The target was a peptidase A2 domain-containing protein from Pseudomonadota, possibly one domain of it: MMGSTATLMRVLALAGGVLLGSPGASLVAAAQPPTVGGIERVKLGADGVVVAAKLDTGADTSSLRVENIRREKRVDGDWVAFEVVSVSGETVRFEQKVVRTARIKRDGGPAARRPTVVIGICLGDVYQLTEVNLADRDRFKYPMLLGRSFLVNRFTVDPARSYTVEPGCKPARAR

The starting design was a 63-residue minibinder: MEERYIDFDGQRFRVLAAQNRYAGNDYELIQAEIYQNKSRYIYIFLYDLETGELYLLSKERVR

Computed backbone of the complex, before any changes:
């Protein structure tokens, strides 16, 4: 039975062709990153606000357009309060500790200095705690850009596709 | 698998997720939960693996 099953897998097309004639039938699907489009909906934060995000392989780090940003000095460091506008137009407030200040070079102007915070981000069923610099009232078409630090080893990007998945993460489980 | 807990400011939190940054830094990002007064709170911490210090990065009241 087991030897026949292995032989059948060589002879049968998809279920078992693992040897001579089926090097491409190696089912390493779990090792392949899922493909997403160039634009996707993501959910931010624990309670979740949904925004559109560009999957930006040309950027090292991620950024988020915010409204009404306020910096607050606290005993444990600098904090920022800000608002994110969802795809439905709802406004959600965040309050995060600044982990560093990013310098963003811009053509024709001085570099922008942006606070960087950590936000949980769900794309499809993949959840990541992600460093994100905050852009006040920028003009980019999508409120979020997800850079290589979010994408590497997690996704491949097909720029011809958009909105291929909906964010469906549960909060990450304890390991 | 055993659940992981961390203590911060006299309270105990249940760890929901933990990850290192992809750039070999000596810290861990931790998401953890606590329940207080019928409300669930989600915290994000930075855990310095060299010093053992835990820093609060955010807290959020959730449903």
């Amino acid at each position: 039975m087991m030897g026949s099953t292995a032989t059948l897998m060589r002879v049968l097309a998809l279920a078992g062709g693992v040897l001579l004639g089926s090097p491409g039938a190696s089912l390493v699907a779990a090792a392949q990153p899922p493909t997403v489009g160039g634009i996707e909906r993501v959910k931010l934060g624990a309670d979740g606000v949904v925004v559109a995000a560009k999957l930006d392989t040309g950027a090292d780090t991620s950024s988020l357009r915010v409204e009404n940003i306020r910096r607050e000095k606290r005993v444990d460091g600098d904090w920022v309060a800000f608002e994110v506008v969802s795809v439905s137009g709802e406004t959600v407030r965040f309050e995060q500790k600044v982990v560093r200040t990013a310098r963003i070079k811009r053509d024709g102007g001085p570099a922008a200095r942006r606070p960087t915070v950590v936000i949980g981000i769900c794309l499809g069923d993949v959840y990541q705690l992600t460093e994100v610099n905050l852009a006040d009232r920028d003009r980019f078409k999508y409120p979020m850009l997800l850079g290589r630090s979010f994408l590497v080893n997690r996704f491949t990007v097909d720029p011809a596709r958009s909105y291929t998945v909906e964010p469906g993460c549960k909060p990450a489980r304890a390991r | 698998m055993e659940e992981r807990y961390i203590d911060f400011d006299g309270q105990r939190f249940r760890v929901l997720a933990a990850q290192n940054r992809y750039a070999g830094n000596d810290y861990e990002l931790i998401q953890a939960e606590i329940y207080q007064n019928k409300s669930r709170y989600i915290y994000i911490f930075l855990y310095d693996l060299e010093t053992g210090e835990l820093y609060l990065l955010s807290k959020e009241r959730v449903r």

The site lay mostly on the target's strands. Binder Leu29, Ile44 and Leu57 covered a hydrophobic patch formed by target Val99, Val118 and Leu129, bordered by the charged Lys97, Arg100 and Glu131. The binder's fifth strand ran past target Trp79 and Gln96 to a loop bearing Ala46 and Asp47. All structures and binding changes here were computed, not measured.

The first candidate, L57E, was computed to bind far more weakly than the starting design, the initial reference. Binder Leu57 had made a backbone hydrogen bond with target Lys97 and rested against Lys97, Val99 and Val118. The variant could not be placed reliably, probably because burying a carboxylate there is costly.

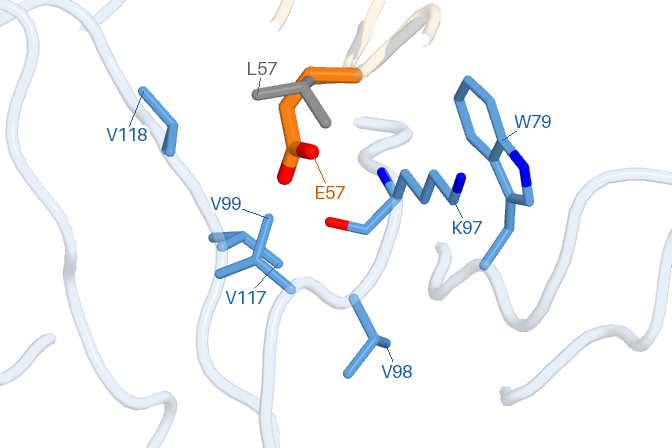
L57E laid onto the earlier pose, with the old side chain gray, the new one orange and target residues, including Lys97, Val99 and Val118, blue. Here and below, any dashes link polar atoms that lie close in one sampled model; the text counts only contacts that most of the models share.

Predicted binding for L29P was lower than for the reference. Leu29, in the binder's third strand, had touched target Val118 and Leu129, and no dependable pose emerged with proline. Lacking a backbone amide hydrogen, proline may have disrupted the strand as well as the packing.

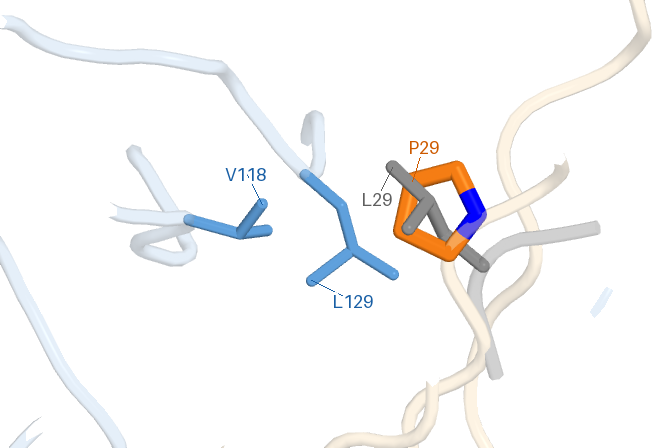
L29P beside target Val118 and Leu129.

Once L54A was introduced, the modelled interaction strengthened, and this candidate became the reference. Neither residue at this fifth-strand position kept contact with the target, so any effect was presumably indirect. Elsewhere, binder Arg21 no longer sat near the like charge of target Arg100, while binder Tyr27 lost a hydrogen bond to target Glu131.

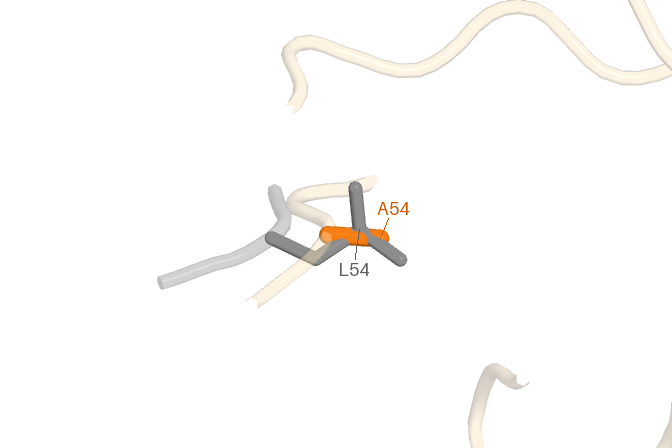
L54A, with no target residue close enough to draw.

The I44R and L56V variant, modelled with the target, appeared to be a far weaker binder. Ile44, in the binder's fourth strand, had covered target Val118 and Leu129, and binder Leu56 had leaned on target Trp79. The pose became uncertain. A charge on the hydrophobic patch, a shorter side chain against the tryptophan, or both could have been responsible.

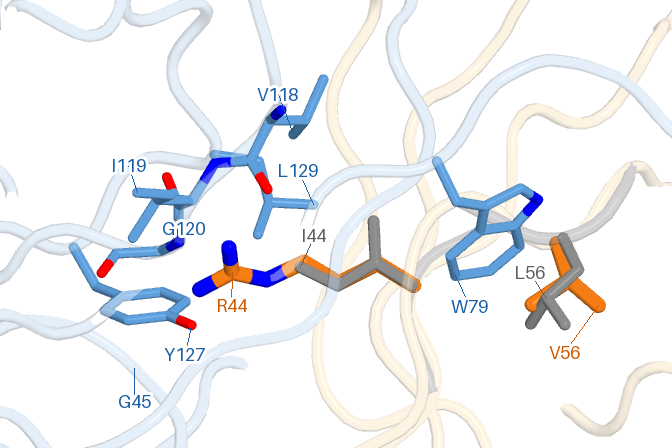
I44R and L56V laid onto the earlier pose, near target Trp79, Val118 and Leu129.

For Y22E with E60D, computed binding was essentially unaltered, and neither mutation was kept. Binder loop residue 22 lost the hydrogen bond it had been making to target Glu131. Binder Glu60 had hydrogen-bonded to the backbone of target Ala46 and Asp47, whereas Asp60 only grazed Ala46. These losses did not explain the even result.

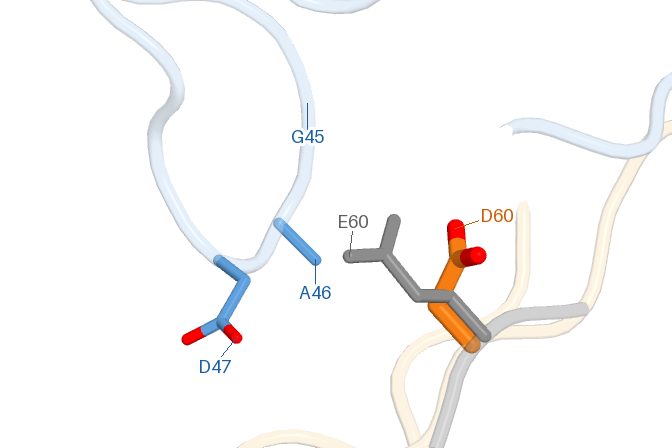
E60D beside target Gly45, Ala46 and Asp47.

Predicted binding for A18E seemed level with the reference, which stayed in place. Ala18, in the binder's second strand, had only brushed target Arg175, and glutamate found no lasting partner. The pose shifted and binder Arg21 lost its salt bridge to target Glu131, at no evident net cost.

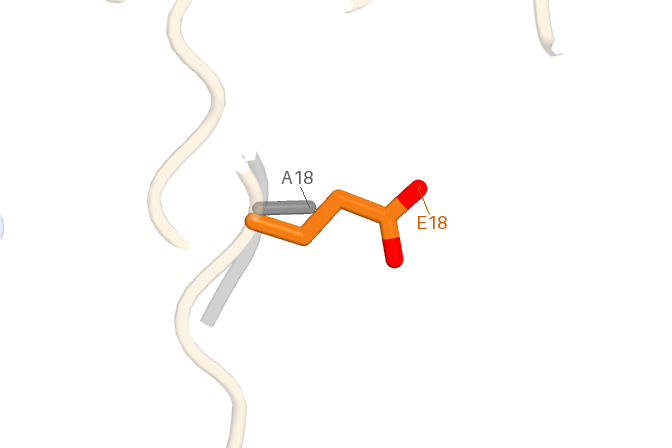
A18E, with no target residue within drawing range.

With L16Y and I30L introduced, the modelled interaction weakened sharply. In the binder's second strand, Leu16 had shared a backbone hydrogen bond with target Ala172, which Tyr16 merely lay against. Third-strand residue 30 scarcely reached target Leu129 in either form. The pose moved, returning binder Arg21 toward target Arg100, but neither mutation could be singled out as the cause.

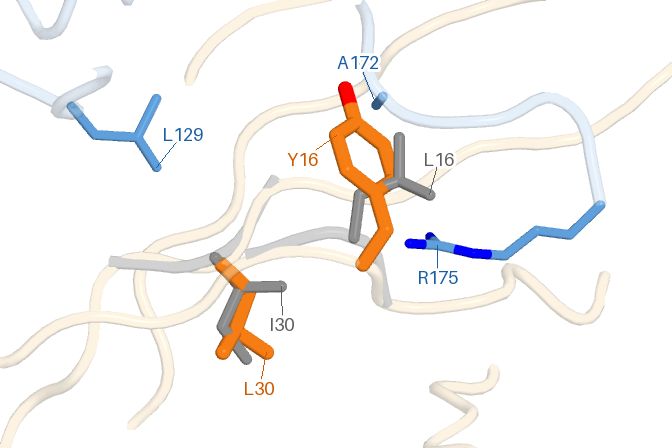
L16Y and I30L near target Leu129, Ala172 and Arg175, with the old binder laid onto the new pose.

The candidate carrying R4Y and L29F was modelled as a weaker binder. Binder Phe29 still met target Val118 and Leu129 and also reached Glu131. In a shifted pose, first-strand residue 4 exchanged target Ala174 for Arg10, and binder Glu3 and Tyr5 paired with the backbone of target Val11 and Met9. The added contacts brought no net benefit. The larger ring may have fitted the patch poorly, though it was not tested alone.

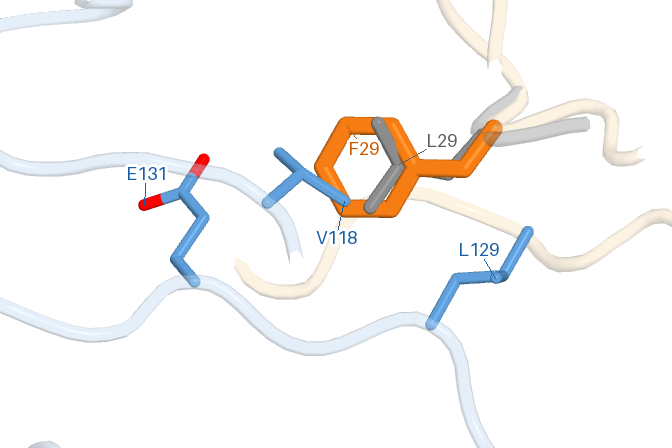
L29F near target Val118, Leu129 and Glu131, with the old binder laid onto the new pose.

The computation for L56R with E60Q gave far weaker binding. Binder Leu56 had rested on target Trp79 and binder Glu60 had held the target's Ala46 loop, but the variant had no trustworthy pose. Both candidates replacing Leu56 had now fared badly, suggesting that leucine suited the tryptophan, although each carried a second mutation.

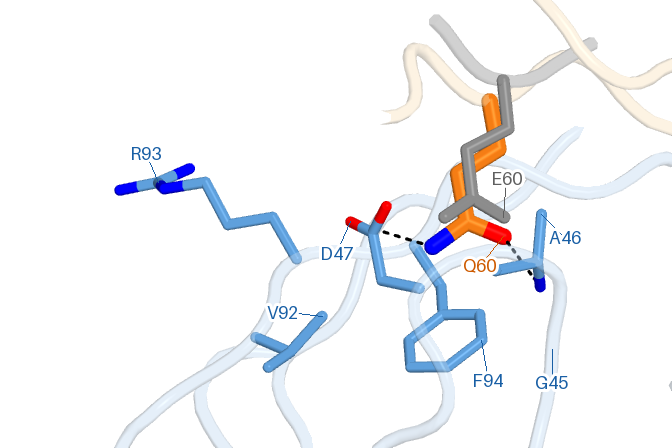
E60Q near target Gly45, Ala46, Asp47 and Phe94.

Predicted binding for E60D alone fell below the reference. Binder Asp60 still touched target Ala46 but lost the hydrogen bonds to the loop backbone, plausibly because it is one methylene shorter. The pose shifted, bringing binder Arg21 near target Arg100. Y22E may have offset this cost earlier, though the contacts did not show how.

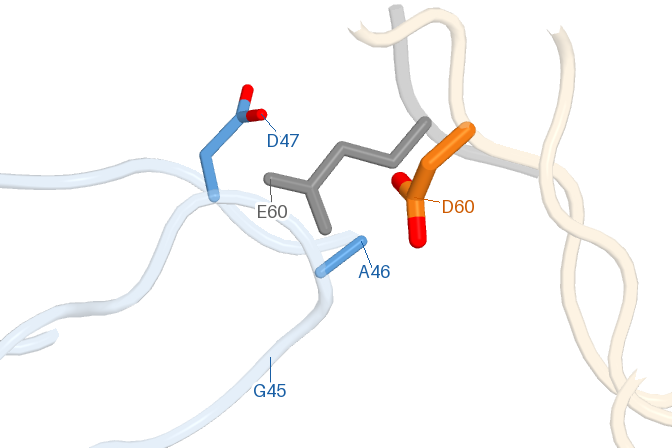
E60D against target Gly45, Ala46 and Asp47.

Once R21Y and Y55E were introduced, the predicted interaction strengthened, and both passed into the reference. In the binder's loop, Tyr21 replaced arginine's salt bridge to target Glu131 with a hydrogen bond and packing. On the fifth strand, where Tyr55 had lacked a steady partner, Glu55 formed a salt bridge with target Lys97. Either mutation could have supplied the gain.

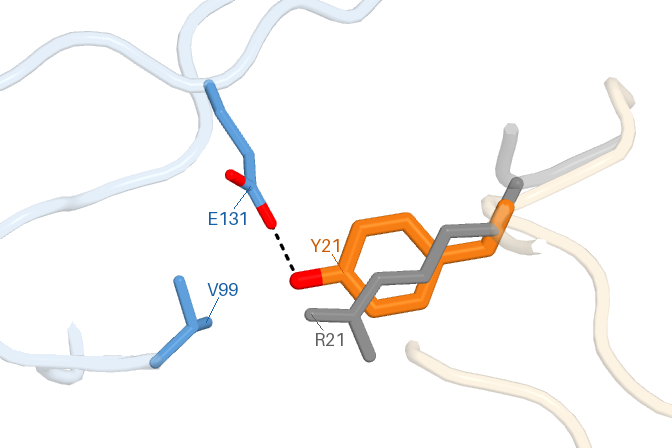
R21Y beside target Val99 and Glu131.

The Y22R and Q31S variant, modelled in complex, seemed a stronger binder and became the reference. In the binder's third strand, Ser31 kept glutamine's contact with target Leu129 but gave up its packing and hydrogen bond with Tyr127. Binder residue 22, by then making no stable contact, became a positive charge near target Arg100. Neither change looked helpful, and a new contact between binder Glu60 and target Gly45 left the gain largely unexplained.

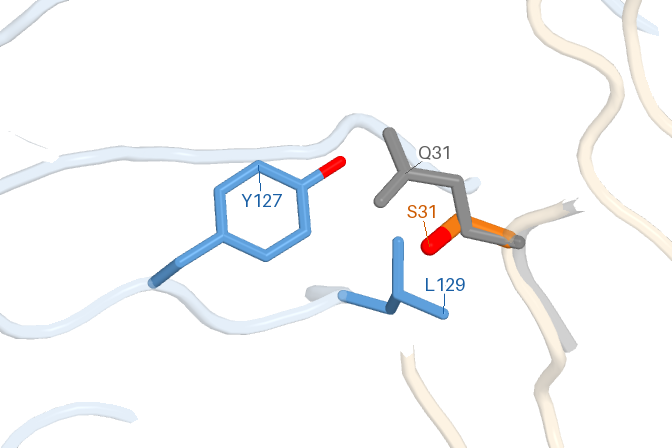
Q31S beside target Tyr127 and Leu129.

Computed binding for R63K was about the same, and arginine was retained. The binder's terminal Arg63 had hydrogen-bonded through its backbone to target Asp47, while lysine made only glancing contact. That bond apparently contributed little.

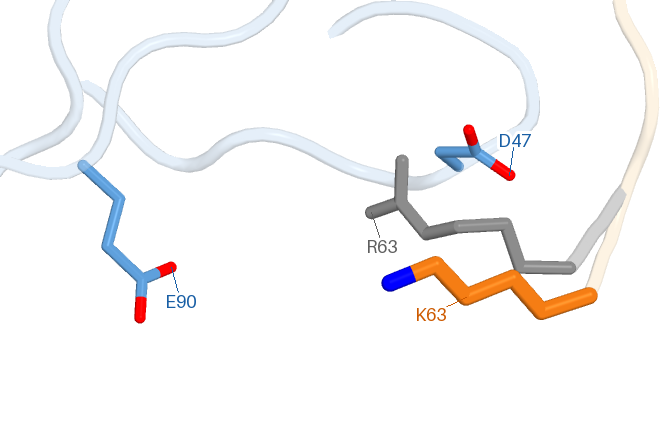
R63K near target Asp47 and Glu90.

Binding for L57V was predicted to be weaker than for the reference. Binder Val57 preserved the backbone hydrogen bond to target Lys97 and the contact with Val118, but lost the packing against Lys97 and Val99. Together with L57E, this implied that the position needed reach as well as hydrophobicity.

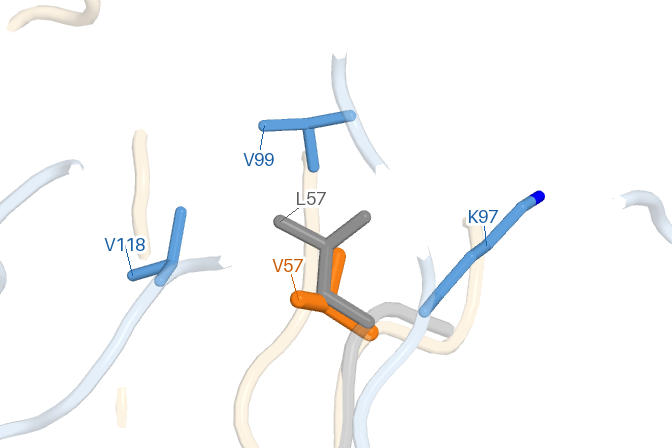
L57V among target Lys97, Val99 and Val118.

With K38A and R63K in place, the modelled interaction persisted much as before, and neither was carried forward. Binder loop residue 38 had no regular target contact in either form. This time binder Lys63 kept the backbone hydrogen bond to target Asp47, a bond that requires no particular side chain.

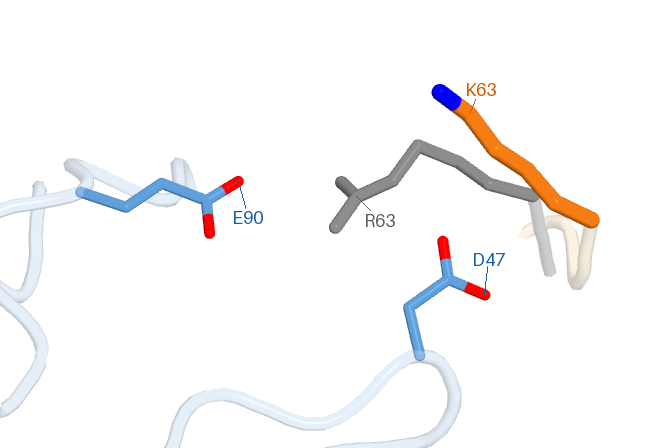
R63K alongside target Asp47 and Glu90.

The V15L and Y21F candidate was modelled as a weaker binder. Second-strand residue 15 made no persistent target contact before or after. Binder Phe21 still lay against target Glu131 but lacked the hydroxyl to hydrogen-bond with it. That loss was the likelier cause, although V15L could have affected the binder's fold.

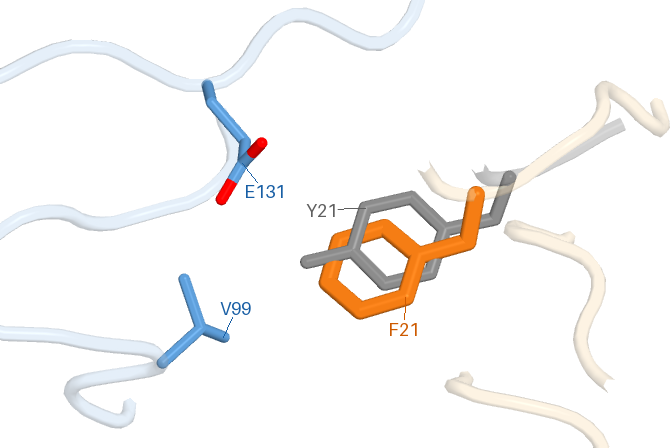
Y21F beside target Val99 and Glu131.

For E53K, computed binding was effectively unchanged, and the reference stood. Neither side chain at this fifth-strand position engaged the target steadily, which probably explained why reversing the charge was tolerated.

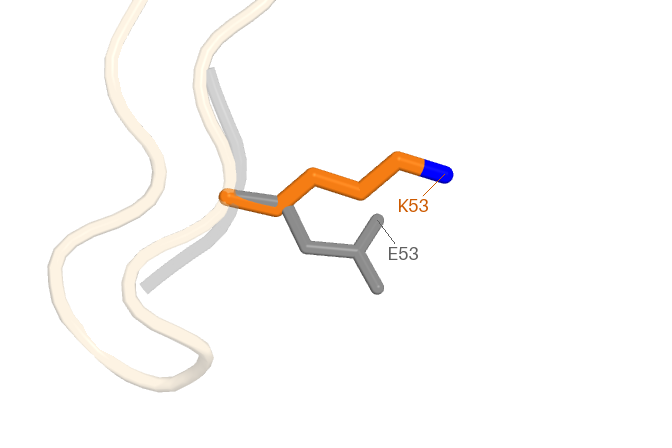
E53K, with no target residue near enough to show.

The best design carried L54A, R21Y, Y55E, Y22R and Q31S, had a confidently modelled interface, and was predicted to bind far better than the start: MEERYIDFDGQRFRVLAAQNYRAGNDYELISAEIYQNKSRYIYIFLYDLETGEAELLSKERVR

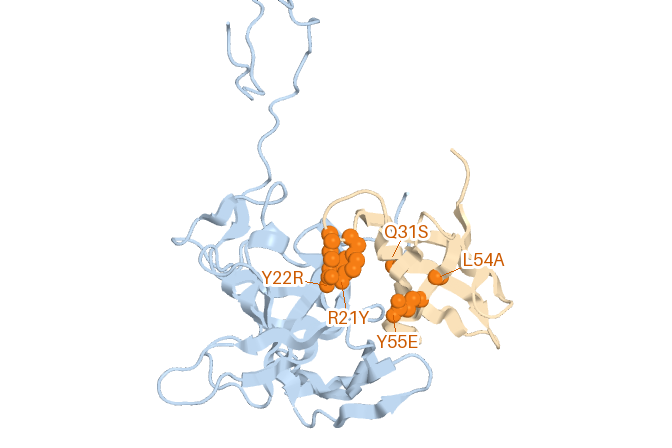
The final complex, with the target pale blue, the binder pale orange and side chains that differ from the start as orange spheres.

Overall, the predictions favored a binder that paired its fifth strand with the backbone of target Lys97 and covered the target's Val99, Val118 and Leu129 patch with aliphatic side chains. The clearest case was binder Leu57, followed by Leu29. Support for binder Ile44, which finished against target Ile119 and Leu129, and for binder Leu56 on target Trp79 came only from paired mutations.

Around that core, the predictions favored glutamate at binder position 60, long enough to bond to the backbone of target Ala46. They also favored, as a pair, binder Tyr21 facing target Glu131 and binder Glu55 facing target Lys97. Binder Ala54, and Arg22 with Ser31, helped for unclear reasons, while positions 18, 38, 53 and 63 tolerated the mutations tried. The modelled results argued against charge in the hydrophobic contacts, proline at position 29 and shorter side chains at 57 or 60. More tentatively, they argued against an aromatic ring at 29, removing the Tyr21 hydroxyl, and combining L16Y with I30L.